Biochemist: The target is a transcriptional regulator from Actinomycetes, and the binder is an antibody Fv, numbered sequentially along each chain rather than by an antibody scheme.

The target sequence is: MTKRRYTCGLDAAIAVMGGKWKGLILFSLGDGPLRFGELGRTVSGISERILILQLREMEASGLVHREVHPQVPPKVEYSLTAFGRSLNDALAPLGEWGEEHLERIEAIP

The starting design is: VH: QVQLVQSGAEVKKPGASVKVSCKAFGYTFEFYNIHWVRQAPGQGLEWVGWIIINPALIKYAQKFQGRVTMTRDTSISTAYMELSRLRSDDTAVYYCARGNVTYSSSGPAVWGQGTMVTVSS VL: DIQMTQSPSSVSASVGDRVTIACRASQDIRDFLNWYQQRPGKAPQLLIYAADKLQSGVPSRFSGSGSGTDFTLTINSLQPEDFATYYCQQNGDQPRTFGGGTKLEIK

Co-folded model of the target and the binder:
Amino acid sequence: MTKRRYTCGLDAAIAVMGGKWKGLILFSLGDGPLRFGELGRTVSGISERILILQLREMEASGLVHREVHPQVPPKVEYSLTAFGRSLNDALAPLGEWGEEHLERIEAIP
Amino acid sequence: QVQLVQSGAEVKKPGASVKVSCKAFGYTFEFYNIHWVRQAPGQGLEWVGWIIINPALIKYAQKFQGRVTMTRDTSISTAYMELSRLRSDDTAVYYCARGNVTYSSSGPAVWGQGTMVTVSS
Amino acid sequence: DIQMTQSPSSVSASVGDRVTIACRASQDIRDFLNWYQQRPGKAPQLLIYAADKLQSGVPSRFSGSGSGTDFTLTINSLQPEDFATYYCQQNGDQPRTFGGGTKLEIK
Repeated sequence: MTKRRYTCGLDAAIAVMGGKWKGLILFSLGDGPLRFGELGRTVSGISERILILQLREMEASGLVHREVHPQVPPKVEYSLTAFGRSLNDALAPLGEWGEEHLERIEAIP
Repeated sequence: QVQLVQSGAEVKKPGASVKVSCKAFGYTFEFYNIHWVRQAPGQGLEWVGWIIINPALIKYAQKFQGRVTMTRDTSISTAYMELSRLRSDDTAVYYCARGNVTYSSSGPAVWGQGTMVTVSS
Repeated sequence: DIQMTQSPSSVSASVGDRVTIACRASQDIRDFLNWYQQRPGKAPQLLIYAADKLQSGVPSRFSGSGSGTDFTLTINSLQPEDFATYYCQQNGDQPRTFGGGTKLEIK
């Protein structure tokens, strides 16, 4: 009998996207590729150091693709992989729930 | 009801400027980006640029760089596109559209009704 | 800029027909390809995103396929409301660019 690493699907999903930032990075990339500096601006409050670490982890997890375009100066862009997009699409109802309850959530002490 | 409502048609002379407005209803304006797309009479669609509303991150198609300015006023949930030094080939319907097309089980990407801009001498 | 070439530029078909529309990108855009429908006098509406993913509310007779540079929109069992112009659009690079459109007319 092979023991499972995760107790349920939510446990597995949280292991991949958990933390403050990964969901926000996925969302920011939903409309196409962005450069590092552009991501830093769209993900409000993330430090450059944390963004580097998050993107590195997300590349390793297969959620994000990093592309270097050969030009002068080189253009480096981040985009969703198919796996990253599938996770981002699964998060959409959660984002809608947050938007629906925004005033209540903002009132939480 | 999510919708985008644009300002009315404009007739301009060559060399003038036009500013088209796009007012958002039924959603949190700051959470989404806005694309601007135009369509000359009888022609296809042409992307002009986009603005991420918060923070204001803007990208223009190279063709319009230097002539187009995209802005927004979050207090009234309105995006703007201004096109300067107008010429006859700028005659088109100008659309705003909510950009994050991959989200929402409740509805597709939202487009404004379009604003006809006619440039004639 | 990435050029998007659509073919055919127009097609005549009857209700109930299957129609296939092609779109070719001038360089590899992976799956960053959207399909839009535009009815006369109306704003465009999103049908397909990420090459093959159906937008919410879009009938299942619409489907997309392809990756890289060659993409296809298929409409099975055409309905009267499907007579419109169809555009592909890439979002893999700046600027976003559209194909020239395919006008689907009733035979």

How does it sit?

Structural biologist: All structures and outcomes here are computed predictions, so experiments might tell a different story. VH Asn33, VH His35 and VL Arg96 hydrogen-bond to Asp31 in a target loop. VH Thr28, Phe31 and Tyr32 gather around Glu99 on a target helix. Salt bridges join VH Lys59 to target Glu38, VL Asp93 to target Lys75, and VL Asp31 to target Arg85.

Biochemist: What happens with VH S104P and VL D31S?

Structural biologist: That variant ranks far worse than the start. VH Ser104 has no stable target contact, whereas VL Asp31 pairs with target Arg85. The variant cannot be placed reliably, so the lost charge and a proline-stiffened CDR-H3 are only possible explanations.

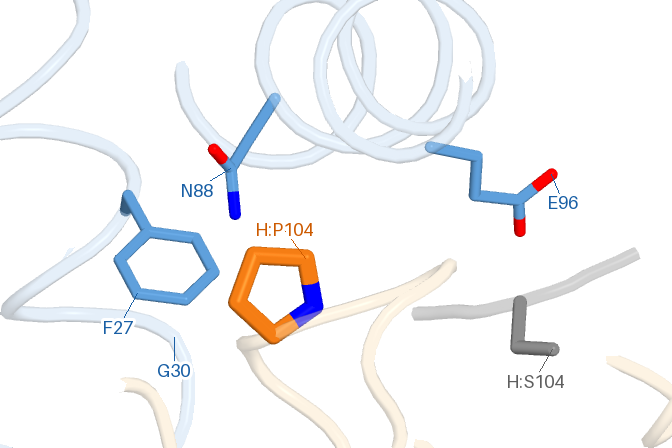
VH S104P is overlaid on the earlier pose near target Phe27, Gly30, Asn88 and Glu96, with the old side chain gray, the new one orange and target residues blue. In every panel, a dashed line is a polar contact in that particular model; some don't hold up in repeat predictions, and the text doesn't count them.

Biochemist: And the framework mutation VL Y49R?

Structural biologist: Computed binding is about unchanged, so the start remains the incumbent. Tyrosine's hydrogen bond to target Asp89 becomes a salt bridge, but the arginine also approaches target Arg85. Attraction and repulsion may cancel.

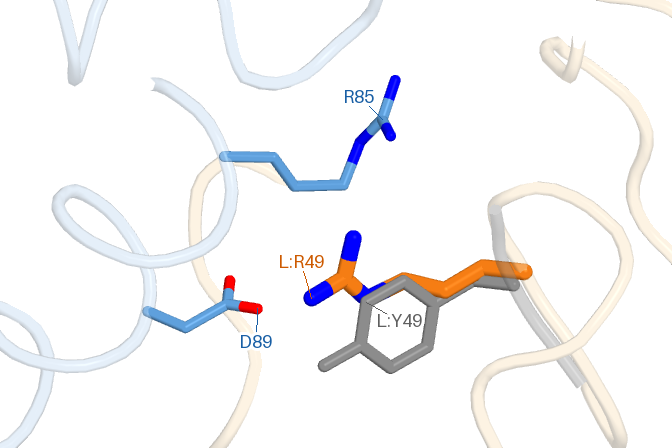
VL Y49R is shown with target Arg85 and Asp89.

Biochemist: What about VH F31R with VH Y103T?

Structural biologist: The pair outperforms the start in silico and becomes the incumbent. VH Arg31 forms a salt bridge with target Glu99, where phenylalanine lay against Glu99 and Leu102. VH Thr103 trades tyrosine's contact with target Ala92 for a backbone hydrogen bond to Asp89. VH Tyr32 also moves from target Glu99 to Phe27, whose backbone now bonds with VH Asn100. Either mutation could be responsible.

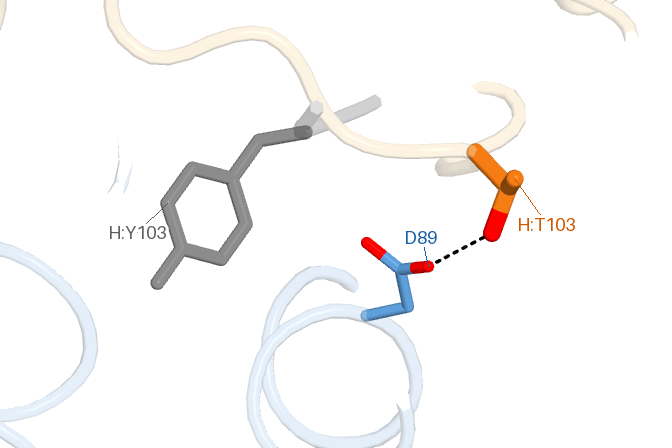
VH Y103T appears beside target Asp89, with the old binder overlaid on the new pose.

Biochemist: How do VH N100K and VL G92N fare?

Structural biologist: Computed binding goes down sharply. Lysine loses asparagine's hold on target Phe27, the pose shifts, and VH Thr103 leaves target Asp89. VL position 92 only grazes target Pro33 either way, which points toward the lysine without proving it responsible.

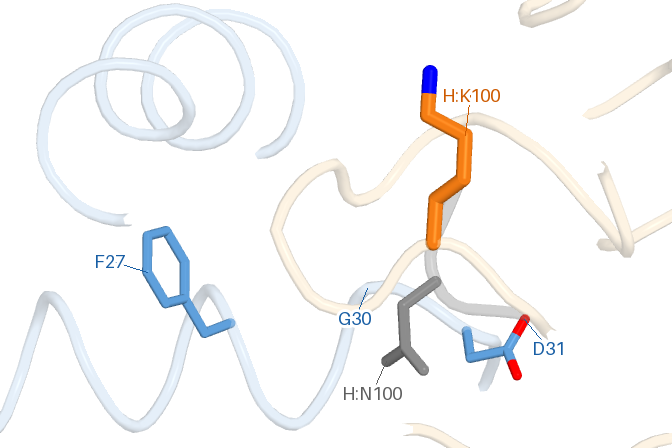
VH N100K is shown with target Phe27, Gly30 and Asp31.

Biochemist: What does VL N91F do?

Structural biologist: It is expected to enhance affinity and is carried forward. Asparagine only skims the target loop from Asp31 to Pro33, while phenylalanine rests against Gly32. Glycine leaves its backbone accessible, which probably suits a flat ring. VL Phe32 also settles against target Gly32 and Pro33.

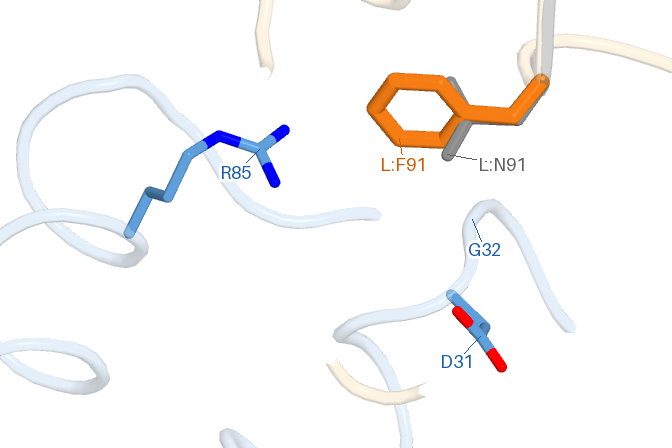
VL N91F appears with target Asp31, Gly32 and Arg85.

Biochemist: And VH G99T together with VL F91I?

Structural biologist: They rank far below the incumbent. Threonine presses against target Asp31, which glycine hardly reached, while isoleucine loses the ring's close fit with target Gly32. The binder shifts, and VH Asn100 loses its hydrogen bonds to the target. Crowding, ring loss or both could explain it.

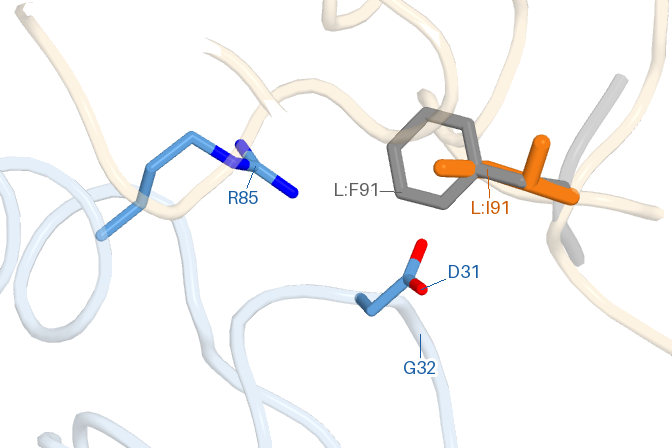
VL F91I is drawn with target Asp31, Gly32 and Arg85.

Biochemist: What about VH S106K with VL F91N?

Structural biologist: This variant underperforms badly in silico, with no dependable pose. In the incumbent, VH Ser106 lies against target Glu96 and VL Phe91 against target Gly32. The previous incumbent accommodates VL Asn91, so I suspect the lysine, despite the acidic residue nearby.

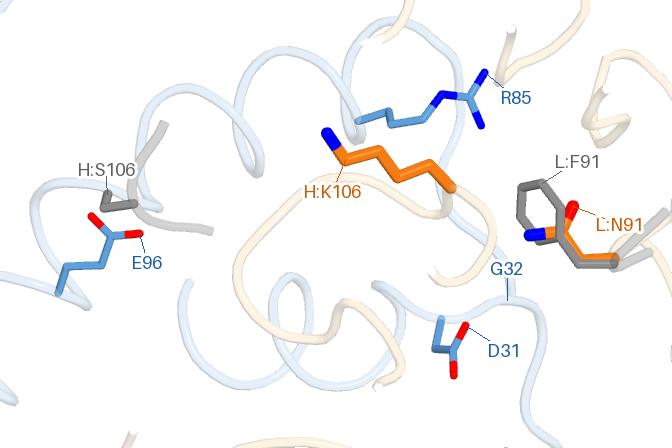
VL F91N and VH S106K are shown with target Asp31, Gly32, Arg85 and Glu96.

Biochemist: How does VL D31F do alone?

Structural biologist: It is expected to reduce affinity greatly. The ring contacts target Thr81, Ala82 and Arg85, but the salt bridge to Arg85 disappears, as does the bond from VL Tyr49 to target Asp89. Added surface apparently cannot replace charge pairing here.

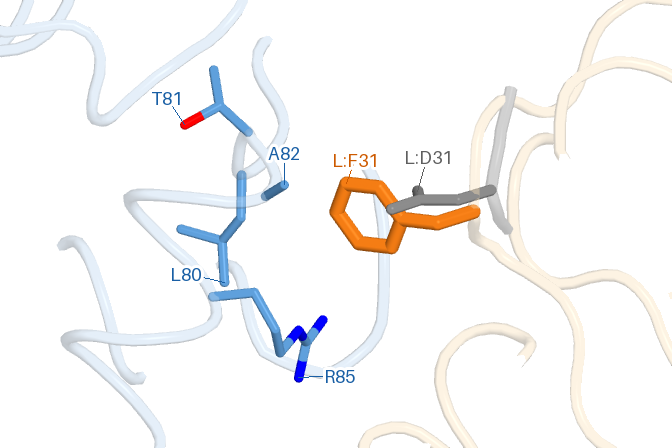
VL D31F appears with target Leu80, Thr81, Ala82 and Arg85.

Biochemist: And VH N100S plus VH G107D?

Structural biologist: That pair ranks worse. The shorter serine only brushes target Asp31, giving up asparagine's hydrogen bonds to target Phe27 and Asp31. VH position 107 makes no lasting contact before or after, so any effect there is probably indirect.

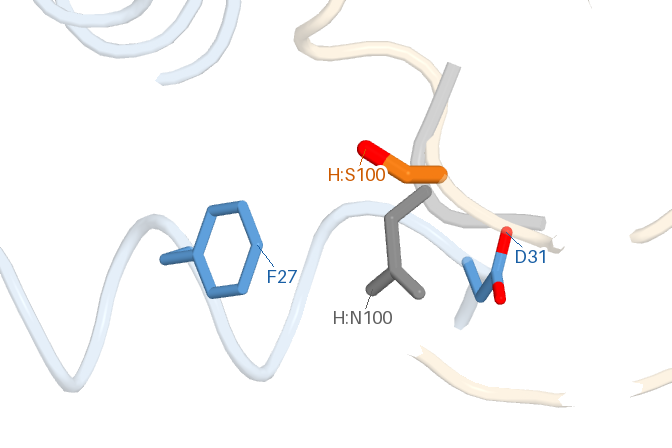
VH N100S is shown with target Phe27 and Asp31.

Biochemist: What comes of VL K53R with VL F91L?

Structural biologist: Computed binding drops steeply. Like the lysine before it, VL Arg53 lies against target Arg85. It adds a salt bridge to target Asp89 and a bond to the Ala82 backbone, but brings positive charges close together. Leucine contacts target Asp31 instead of Gly32, which VL Phe32 also leaves. Repulsion or poorer loop coverage may outweigh the new bonds.

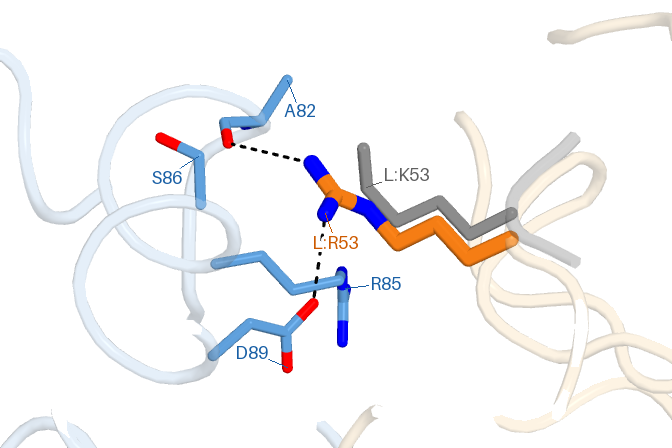
VL K53R is drawn with target Ala82, Arg85, Ser86 and Asp89.

Biochemist: What about VH P55S and VH V101I?

Structural biologist: They rank about level with the incumbent and are not kept. Serine preserves proline's contact with target Arg41, and neighboring VH Asn54 gains a bond to the backbone of target Thr42. Isoleucine just reaches target Gly30, where valine had no steady partner.

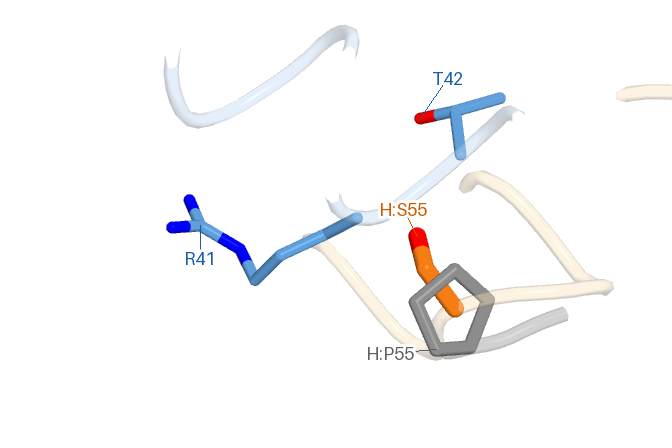
VH P55S appears with target Arg41 and Thr42.

Biochemist: And VL D31G with VL G92D?

Structural biologist: The variant is far inferior by the score, and its placement is uncertain. Glycine removes the charge that paired with target Arg85, while aspartate adds one at a position that skimmed target Pro33. This fits the other losses of VL Asp31, though either mutation could contribute.

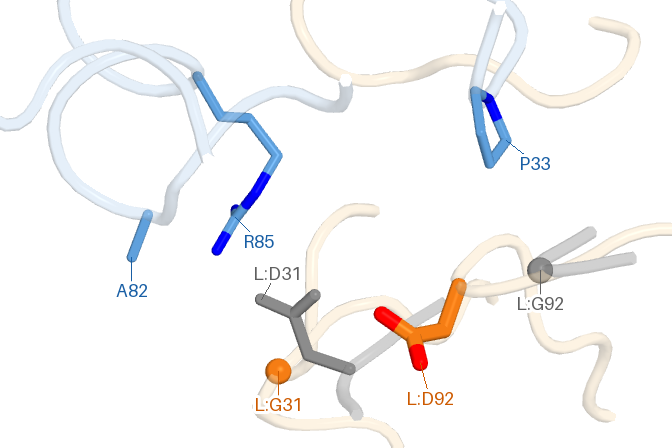
VL D31G and VL G92D are shown with target Pro33, Ala82 and Arg85.

Biochemist: How do VH N100Y and VL K53W compare?

Structural biologist: They underperform the incumbent in silico. Tyrosine makes only glancing contact with target Gly30 and Asp31, losing asparagine's hydrogen bonds. Tryptophan lies against target Ser86 and Asp89, whereas lysine met Arg85. The extra aromatic bulk seems not to repay those losses.

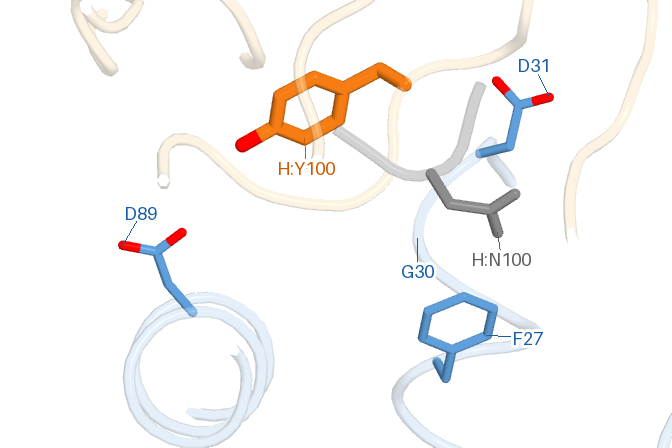
VH N100Y is drawn with target Phe27, Gly30, Asp31 and Asp89.

Biochemist: What about VH G107N with VL A50V?

Structural biologist: Computed binding holds roughly steady, and the incumbent stays. Asparagine brings a previously unengaged position into light contact with target Phe27 and Ala92. Valine meets target Arg85 as alanine did, while VL Lys53 loses that contact. Small gains and losses may balance.

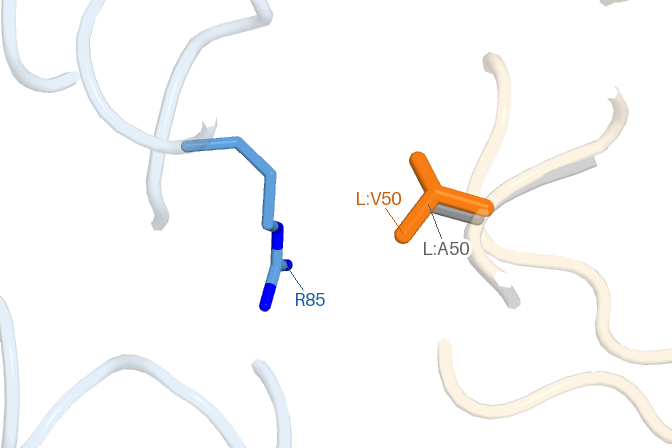
VL A50V is shown beside target Arg85.

Biochemist: And VH N33R with VH P55S?

Structural biologist: This variant ranks better and becomes the incumbent. Where asparagine hydrogen-bonded to target Asp31, arginine forms a salt bridge, lies against target Leu34, and bonds to the backbone of target Ser28, Asp31 and Gly32. VH Ser55 keeps the contact with target Arg41, while VH Asn100 gives up its bonds to the target. Since P55S was part of a neutral pair earlier, arginine is the likelier cause, although it never appears alone.

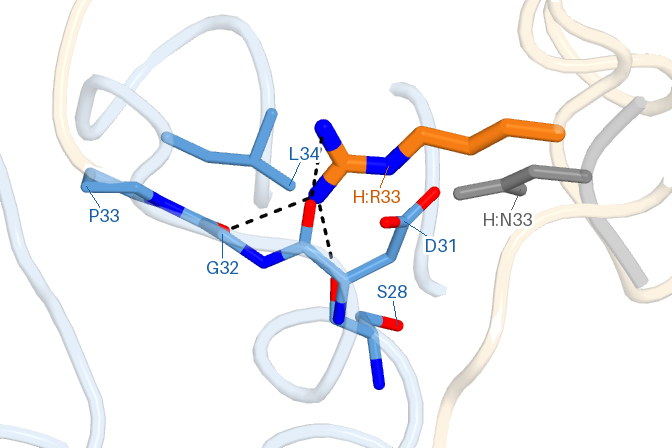
VH N33R appears with target Ser28, Asp31, Gly32, Pro33 and Leu34.

Biochemist: What does VH N100M do on that background?

Structural biologist: It is expected to reduce affinity. Asparagine now only skims target Gly30 and Asp31, and methionine gains a backbone hydrogen bond to that aspartate. However, VH Val101 loses its bond to target Asn88, and VH Thr102 leaves target Asn88 and Asp89. Asparagine may help shape CDR-H3 even when it contacts little.

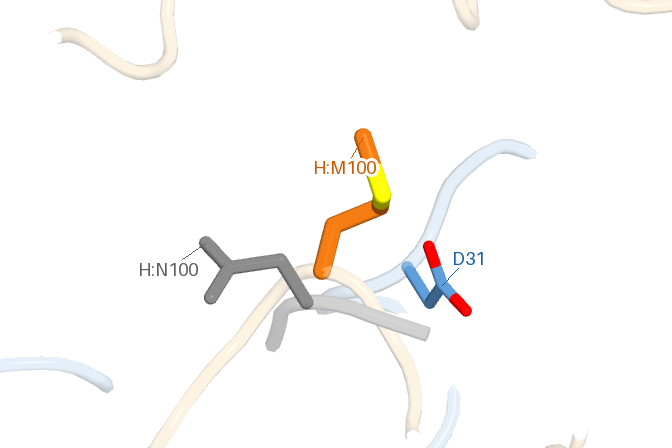
VH N100M is shown beside target Asp31.

Biochemist: How about VH T102M and VH S105N?

Structural biologist: Computed binding goes down. Threonine fits against target Asn88, Asp89 and Ala92, whereas methionine scarcely meets that helix. VH position 105 loses its faint contact with target Glu96, and VH Thr103 its backbone bond to target Asp89. Compact residues may let the loop lie closer, but the mutations are not separated.

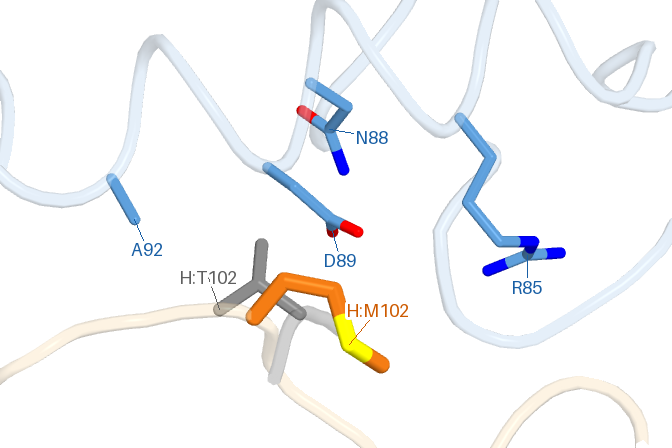
VH T102M is drawn with target Arg85, Asn88, Asp89 and Ala92.

Biochemist: And VL R96Q?

Structural biologist: It is inferior by the score. Glutamine keeps the hydrogen bond to the backbone of target Asp31 but loses the salt bridge. VH Arg33 also loses its bonds to the backbone of target Asp31 and Gly32. VH Asn100 regains its earlier contacts, apparently without compensating for the missing charge.

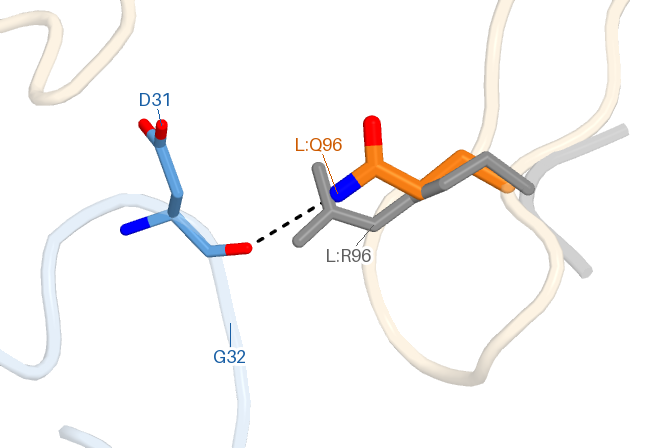
VL R96Q appears with target Asp31 and Gly32.

Biochemist: Which design comes out best overall?

Structural biologist: The one carrying VH F31R, N33R, P55S and Y103T with VL N91F. It ranks far better than the start, and its interface is confidently predicted.

Its sequence is: VH: QVQLVQSGAEVKKPGASVKVSCKAFGYTFERYRIHWVRQAPGQGLEWVGWIIINSALIKYAQKFQGRVTMTRDTSISTAYMELSRLRSDDTAVYYCARGNVTTSSSGPAVWGQGTMVTVSS VL: DIQMTQSPSSVSASVGDRVTIACRASQDIRDFLNWYQQRPGKAPQLLIYAADKLQSGVPSRFSGSGSGTDFTLTINSLQPEDFATYYCQQFGDQPRTFGGGTKLEIK

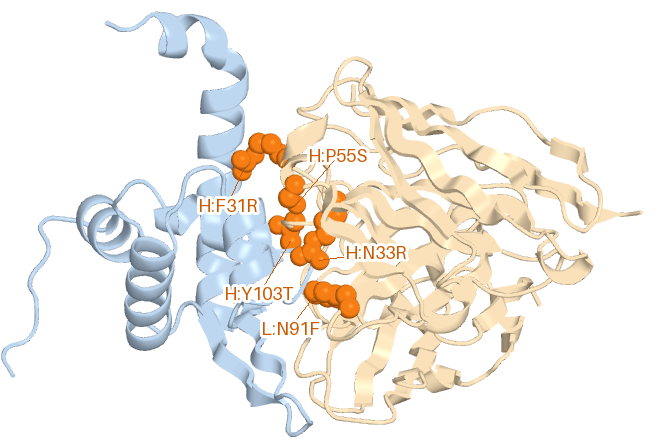
The final complex shows the target in pale blue and the binder in pale orange, with side chains that differ from the start as orange spheres.

Biochemist: So what does this target want from a binder?

Structural biologist: The predictions favor positive charge and hydrogen-bond donors around target Asp31, supplied by VH Arg33, VH His35 and VL Arg96. Aromatic rings cover the adjoining loop: VL Phe91 at target Gly32, VL Phe32 at target Pro33 and VH Trp50 at target Leu34.

They also favor an acid at VL position 31 facing target Arg85, and compact threonines at VH positions 102 and 103 against the helix bearing target Asp89. VH Arg31 and Tyr32 finish against target Phe27, so that arginine's earlier salt bridge seems dispensable. VH position 100 does best as asparagine among the residues tried.

The changes to avoid, by these predictions, are neutralizing VL Asp31 or VL Arg96. Paired mutations also caution against replacing VL Phe91 or enlarging VH Gly99, Thr102 or Ser106. Reaching for target Asp89 with arginine brings no computed gain in either variant, perhaps because target Arg85 sits so close.